Engineer: The target is DNA sulfur modification protein DndE from Candidatus Thiosymbion oneisti: MKPPVDHIRISSKGKETLIKLKKRTGIAHWNQLCRLALCRSLHLATKPTLPGPLDTAIEIDWKTFAGQYDSIFSALLLIRASRDGVRVDSPEELTSYVRAHLERGISTLNSIKALGDVVVQQVRI

The starting nanobody is: QVQLQESGGGLVQAGSSLRLACAATGSQIIVITSGWYRQAPGKQRGMVAIINRNGRINYADSVKGRFTISRDNAKNTVYLQMNSLKPEDTATYYCHAKALSPDDNIRIFDDYWGQGTQVTVSS

Predicted structure:
Amino acid sequence: MKPPVDHIRISSKGKETLIKLKKRTGIAHWNQLCRLALCRSLHLATKPTLPGPLDTAIEIDWKTFAGQYDSIFSALLLIRASRDGVRVDSPEELTSYVRAHLERGISTLNSIKALGDVVVQQVRI
Amino acid sequence: QVQLQESGGGLVQAGSSLRLACAATGSQIIVITSGWYRQAPGKQRGMVAIINRNGRINYADSVKGRFTISRDNAKNTVYLQMNSLKPEDTATYYCHAKALSPDDNIRIFDDYWGQGTQVTVSS
Repeated sequence: MKPPVDHIRISSKGKETLIKLKKRTGIAHWNQLCRLALCRSLHLATKPTLPGPLDTAIEIDWKTFAGQYDSIFSALLLIRASRDGVRVDSPEELTSYVRAHLERGISTLNSIKALGDVVVQQVRI
Repeated sequence: QVQLQESGGGLVQAGSSLRLACAATGSQIIVITSGWYRQAPGKQRGMVAIINRNGRINYADSVKGRFTISRDNAKNTVYLQMNSLKPEDTATYYCHAKALSPDDNIRIFDDYWGQGTQVTVSS
């Protein structure tokens, strides 16, 4: 299955939030936190939207981002994009859609207080 | 850590010229873009001129034909030549650099800002 995007891109605001999440969770790797963020956003039933034009502060190629989850993330994003009325044959719309999921997912992870505290303590084993 | 230092601001009459300089010092990093932004009282900071690593230049419409950005890579310095200055150009001018700091096979981009230099153009 072809990936929906060649790269994922995270805004400066998203980067700042991921830095805080690294400290709270003890998770050292950007791509692992971005995978969690995608999963959190895909769990929400609503279509994500971008708040406006975004800069790029982190850029990760799809293969490095997805790792072993390449096929499942590609399938989930394409199925969900179709259900959300996004043109899956439009690279521009898919890029914006994936960015919206990641930005929403990062924000959603930051608001989960108990997850950050609990994960940090358990990961230290 | 990159530090940016602006110089060349001041008070001039309309129609005059000024040349701003922005010197970069600090750690080895890859500069992707450099440029100038300005902010007048009560307004948002706006782009004036940007020069990319490959030499591509963008200007705000309000300064095209009057301002020229240039770069001296040997001195790590970016210049803004401001000709035919108007009172509307009155603002604090900020030097900006976007630079790449590679980390764990992931491209991390950081923004660096100077402290600002005042340009005041009287009628």

Analyst: All structures and binding effects here are computed, and would need experiments to confirm them.

Engineer: Numbering sequentially along each chain, the first step is p.Asp111Trp, at a binder CDR3 position without steady target contact. Is it predicted to bind more tightly than the start?

Analyst: No, about as tightly, so it is dropped. The binder shifts, and its tryptophan meets target Arg9, Thr56, Ala57 and Glu59, hydrogen-bonding to the latter two. Added contacts need not mean improvement.

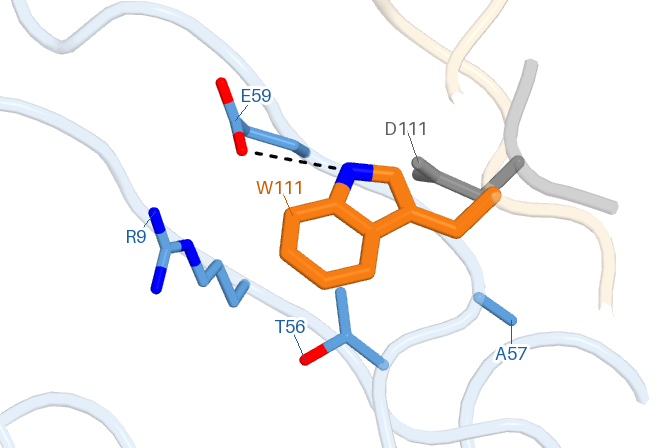
The p.Asp111Trp site, old side chain gray and new orange, with target Arg9, Thr56, Ala57 and Glu59 in blue. Only one of the repeated predictions is pictured each time, with dashes for its possible hydrogen bonds; some don't hold up in repeat predictions, and the text doesn't count them.

Engineer: In CDR3, p.Asp103Tyr/p.Arg107Gly replaces an unengaged aspartate and an arginine that holds target Glu59 through packing, backbone pairing and a salt bridge. Is stronger binding predicted?

Analyst: No, it appears weaker, with no reliable placement. Losing the salt bridge is a plausible cause, though neither mutation is isolated.

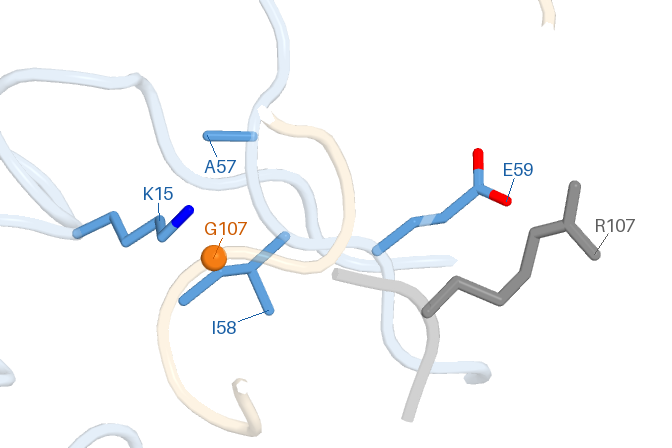
The p.Arg107Gly site overlaid on the earlier complex, with target Lys15, Ala57, Ile58 and Glu59.

Engineer: CDR3's Ile106 rests against target Trp30 and Ile60. Does p.Ile106Val gain or lose affinity?

Analyst: It gains predicted affinity and becomes the working design. Valine keeps both contacts, while binder Asp103 and Asp104 now hydrogen-bond to target Trp30 and His29, respectively. The smaller side chain may let the loop settle closer.

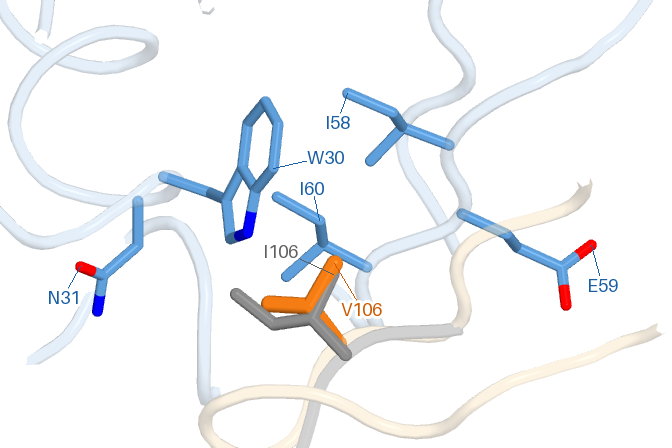
The p.Ile106Val site with target Trp30, Ile58 and Ile60.

Engineer: Would p.Asp103Gly/p.Asp104Pro, replacing those partners of target Trp30 and His29, strengthen the grip?

Analyst: No, the modelled grip weakens. Neither replacement keeps a steady contact, although binder Asn105 now leans on target Thr64. Lost hydrogen bonds or an altered loop shape could be responsible.

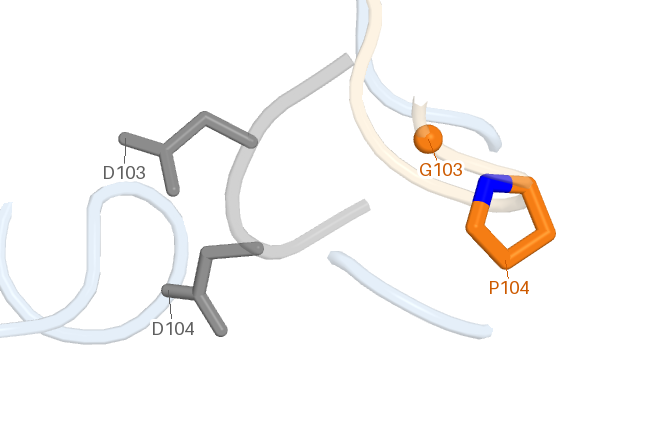
The binder's p.Asp103Gly/p.Asp104Pro sites.

Engineer: In CDR3, Ile108 lies against target Trp30 and Ile58, and Asp110 salt-bridges target Lys15. Is binding enhanced by p.Ile108Tyr/p.Asp110Gln?

Analyst: No, predicted binding is greatly diminished, and the arrangement is uncertain. Tyrosine may crowd the hydrophobic patch, while neutral glutamine cannot form the salt bridge.

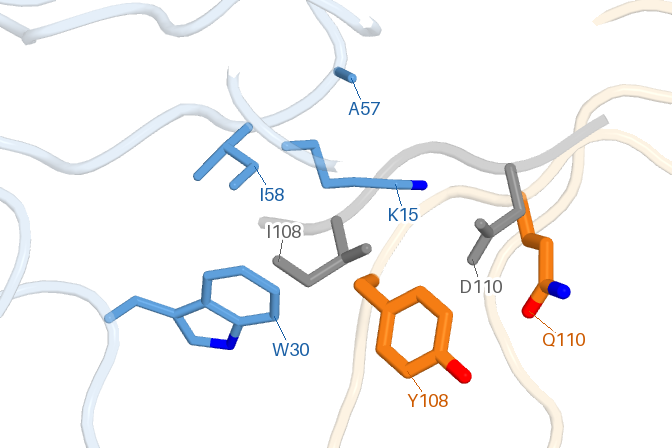
The p.Ile108Tyr/p.Asp110Gln sites overlaid on the earlier complex, with target Lys15, Trp30 and Ile58.

Engineer: Take p.Lys98Trp/p.Asp103Trp/p.Phe109Tyr in CDR3. Lys98 grazes target Thr56, and Asp103 bonds to target Trp30. Phe109 contacts target Thr56 and Ala57, its backbone bonding to target Lys15 and Ala57. Does this bind more tightly than the working design?

Analyst: No, it is predicted to bind far less tightly. No dependable complex emerges; the added bulk may not fit, but no single mutation can be blamed.

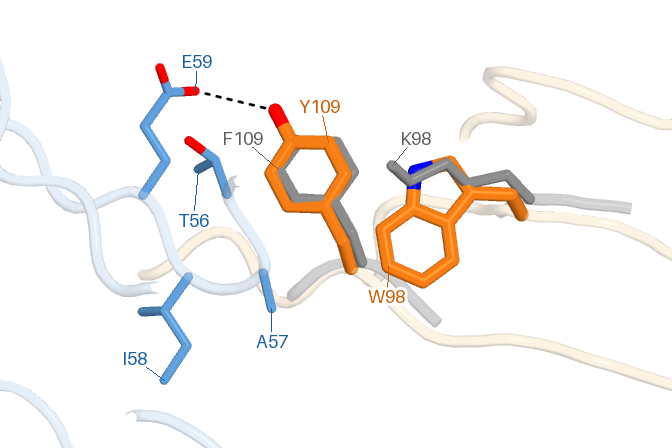
The p.Lys98Trp/p.Phe109Tyr sites with target Thr56 through Glu59.

Engineer: With p.Ile29Tyr/p.Leu100Met, CDR1 and CDR3 change at positions lacking steady target contact. Is stronger binding predicted?

Analyst: Yes, it appears stronger, and both mutations join the working design. Neither new residue engages the target, but binder Arg107 gains a salt bridge to target Asp61. The effect may be indirect, through loop shape.

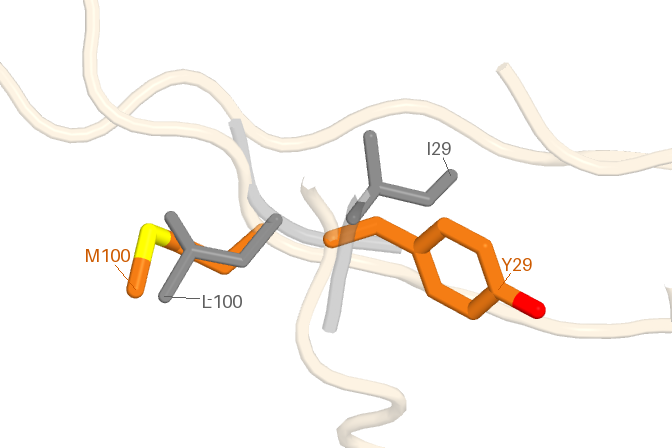
The binder's p.Ile29Tyr/p.Leu100Met sites.

Engineer: Binder Phe109 contacts target Ala57 and Lys15, and Asp110 pairs with that lysine. Does p.Phe109Met/p.Asp110Ile gain or lose affinity?

Analyst: It loses predicted affinity. Methionine preserves the contacts, but isoleucine gives up the salt bridge. Binder Arg107 also loses its hydrogen bond to target His7, packing against Glu59 and bridge to Asp61, suggesting that the disturbance spreads.

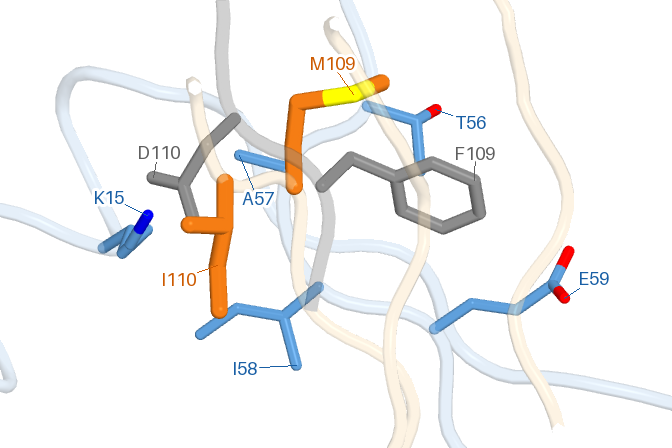
The p.Phe109Met/p.Asp110Ile sites with target Lys15 and Thr56 through Glu59.

Engineer: CDR1's Ile30 has no lasting target contact. Would p.Ile30Lys strengthen the grip?

Analyst: No, computed binding stays roughly where it was, and isoleucine remains. Lysine finds no partner either, which probably explains the tolerance.

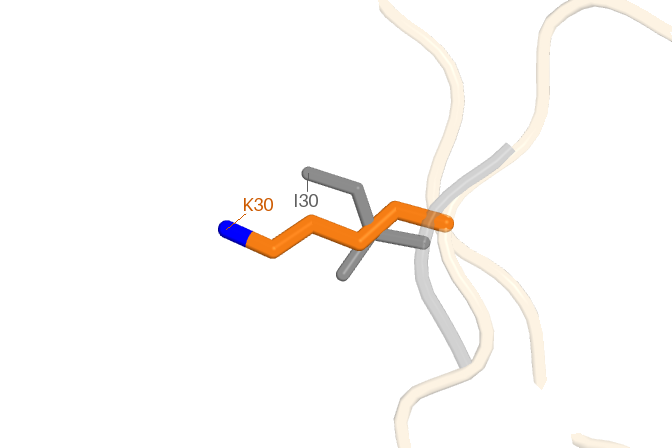
The binder's p.Ile30Lys site.

Engineer: Binder Val106 touches target Trp30 and Ile60, while binder Phe109 and Asp110 hold target Ala57 and Lys15. Is binding enhanced by p.Val106Ile/p.Phe109Asp/p.Asp110Ala?

Analyst: No, it is sharply diminished in the prediction, with no trustworthy placement. Undoing the valine, removing the aromatic ring and losing the salt bridge could all contribute.

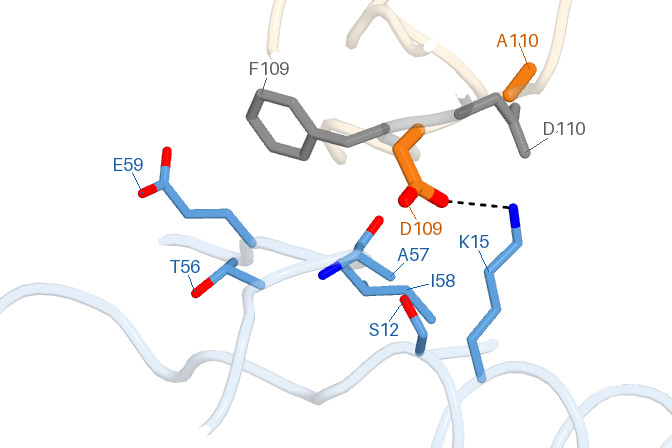
The p.Phe109Asp/p.Asp110Ala sites with target Ser12, Lys15 and Thr56 through Glu59.

Engineer: In CDR2 and CDR3, p.Asn54Gly/p.Ala99Ile/p.Ser101Thr changes residues without stable target contacts. Does it bind more tightly than the working design?

Analyst: No, about as tightly in the model, so it is set aside. The replacements also stay unengaged, probably explaining the lack of change.

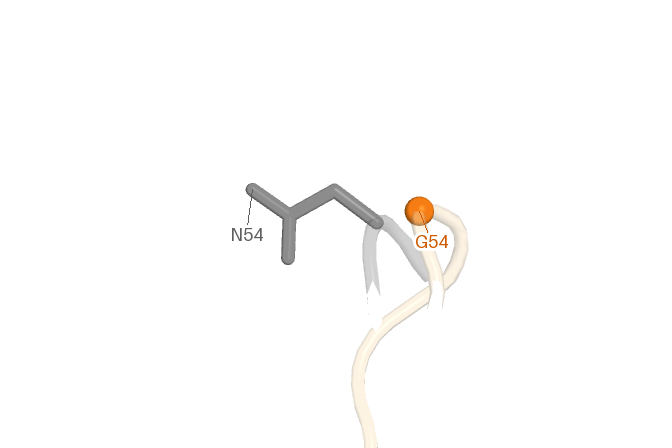
The binder's p.Asn54Gly site.

Engineer: In CDR3, Lys98 brushes target Thr56, Pro102 has no steady partner, and Asp104 nestles against and hydrogen-bonds to target His29. Is p.Lys98His/p.Pro102Ile/p.Asp104Asn predicted to bind more strongly?

Analyst: Yes, it appears to, and all three are carried forward. Asn104 keeps the hydrogen bond, His98 and Ile102 make no steady contact, and binder Arg107 loses its bridge to target Asp61. These contacts do not explain the gain.

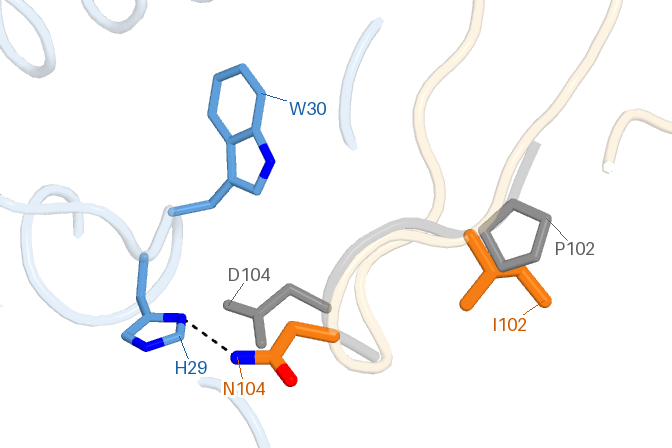
The p.Pro102Ile/p.Asp104Asn sites with target His29 and Trp30.

Engineer: Binder Asn105 skims target Thr64, Ile108 sits against target Trp30 and Ile58, and Asp110 pairs with target Lys15. Does p.Asn105Asp/p.Ile108Pro/p.Asp110Phe gain or lose affinity?

Analyst: It loses a great deal of predicted affinity and cannot be placed reliably. Proline may distort the stretch that pairs with the target's strand, and phenylalanine offers the lysine no opposite charge.

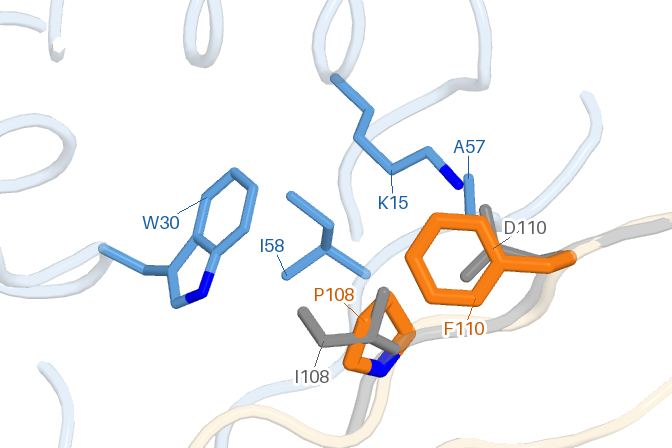
The p.Ile108Pro/p.Asp110Phe sites overlaid on the earlier complex, with target Lys15, Trp30 and Ile58.

Engineer: Binder Phe109 rests on target Ala57, with backbone bonds to it and target Lys15. Would p.Phe109Met alone strengthen the grip?

Analyst: No, the predicted grip weakens, although methionine retains all those contacts. The flat, rigid ring may fit this surface better than a flexible chain does.

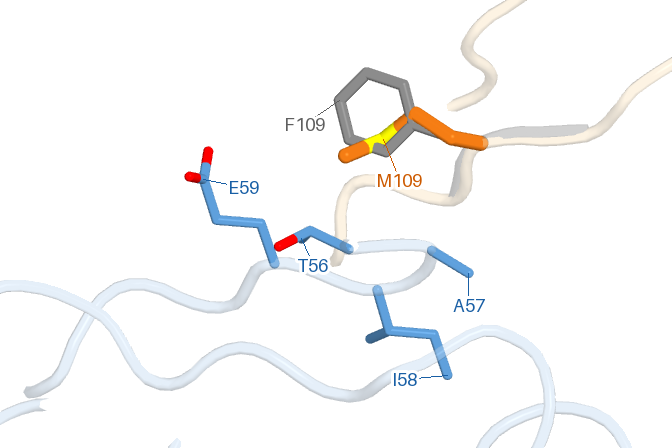
The p.Phe109Met site with target Thr56 through Glu59.

Engineer: Is binding enhanced by p.Val106Lys, where the binder meets target Trp30 and Ile60?

Analyst: No, expected binding is greatly diminished, and no convincing complex emerges. A long, charged side chain probably suits this hydrophobic patch poorly, since burying a charge is costly.

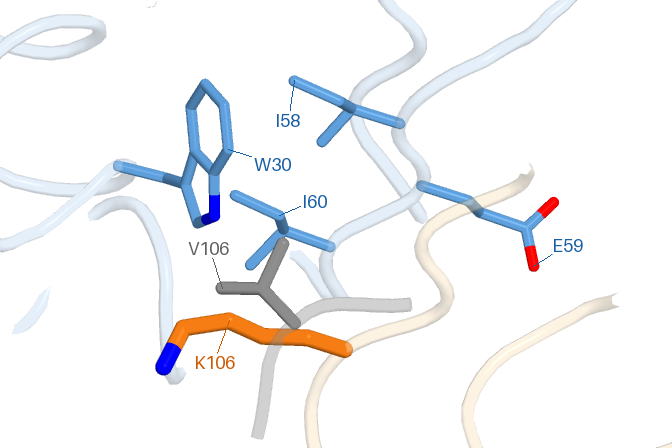
The p.Val106Lys site with target Trp30, Ile58, Glu59 and Ile60.

Engineer: Binder Asp103 hydrogen-bonds to target Trp30, and Asn105 just reaches target Thr64. Does p.Asp103Glu/p.Asn105Arg bind more tightly than the working design?

Analyst: No, predicted binding is about as tight, so neither is kept. Glutamate preserves the hydrogen bond, and arginine only grazes target Asp61 and Thr64, apparently adding little.

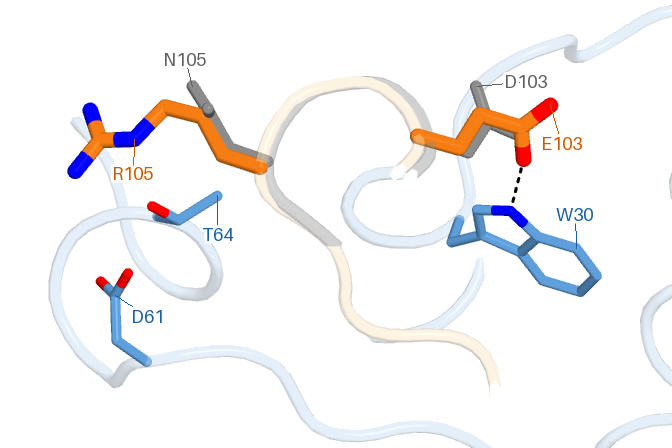
The p.Asp103Glu/p.Asn105Arg sites with target Trp30, Asp61 and Thr64.

Engineer: Which design comes out best overall?

Analyst: The one carrying p.Ile29Tyr/p.Lys98His/p.Leu100Met/p.Pro102Ile/p.Asp104Asn/p.Ile106Val. It is predicted to bind far better than the start, with moderate confidence in its interface: QVQLQESGGGLVQAGSSLRLACAATGSQYIVITSGWYRQAPGKQRGMVAIINRNGRINYADSVKGRFTISRDNAKNTVYLQMNSLKPEDTATYYCHAHAMSIDNNVRIFDDYWGQGTQVTVSS

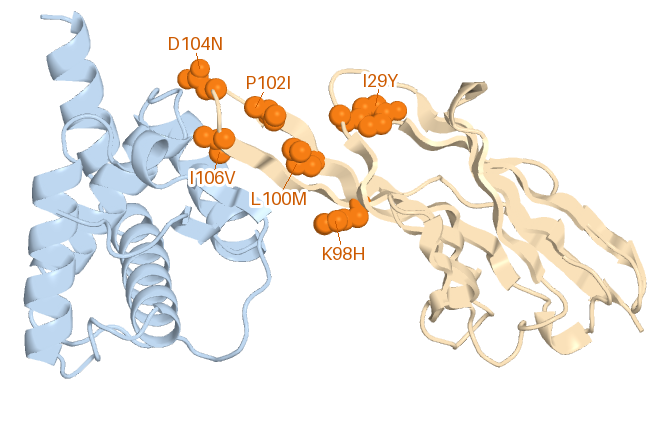
The whole final complex, target pale blue and binder pale orange, with side chains that differ from the start as orange spheres.

Engineer: What does this target want from a binder?

Analyst: The predictions favor a CDR3 whose backbone pairs with the target's strand, binder Arg107 with target Glu59 and binder Phe109 with target Ala57. They favor aliphatic side chains against target Trp30: a small valine at 106, also touching target Ile60, and isoleucine at 108, also touching target Ile58. At 109, phenylalanine fares better than methionine.

They also favor keeping the salt bridges from binder Arg107 to target Glu59 and binder Asp110 to target Lys15, plus hydrogen-bonding side chains at 103 and 104 for target Trp30 and His29. Those four positions and 108 change only alongside others, so their roles are less certain.

The changes to avoid are lysine at 106 and, probably, a bulky ring or proline at 108 and the loss of either salt bridge. Extra contacts from tryptophan at 111 bring no predicted gain, whereas mutations outside the contact surface sometimes help.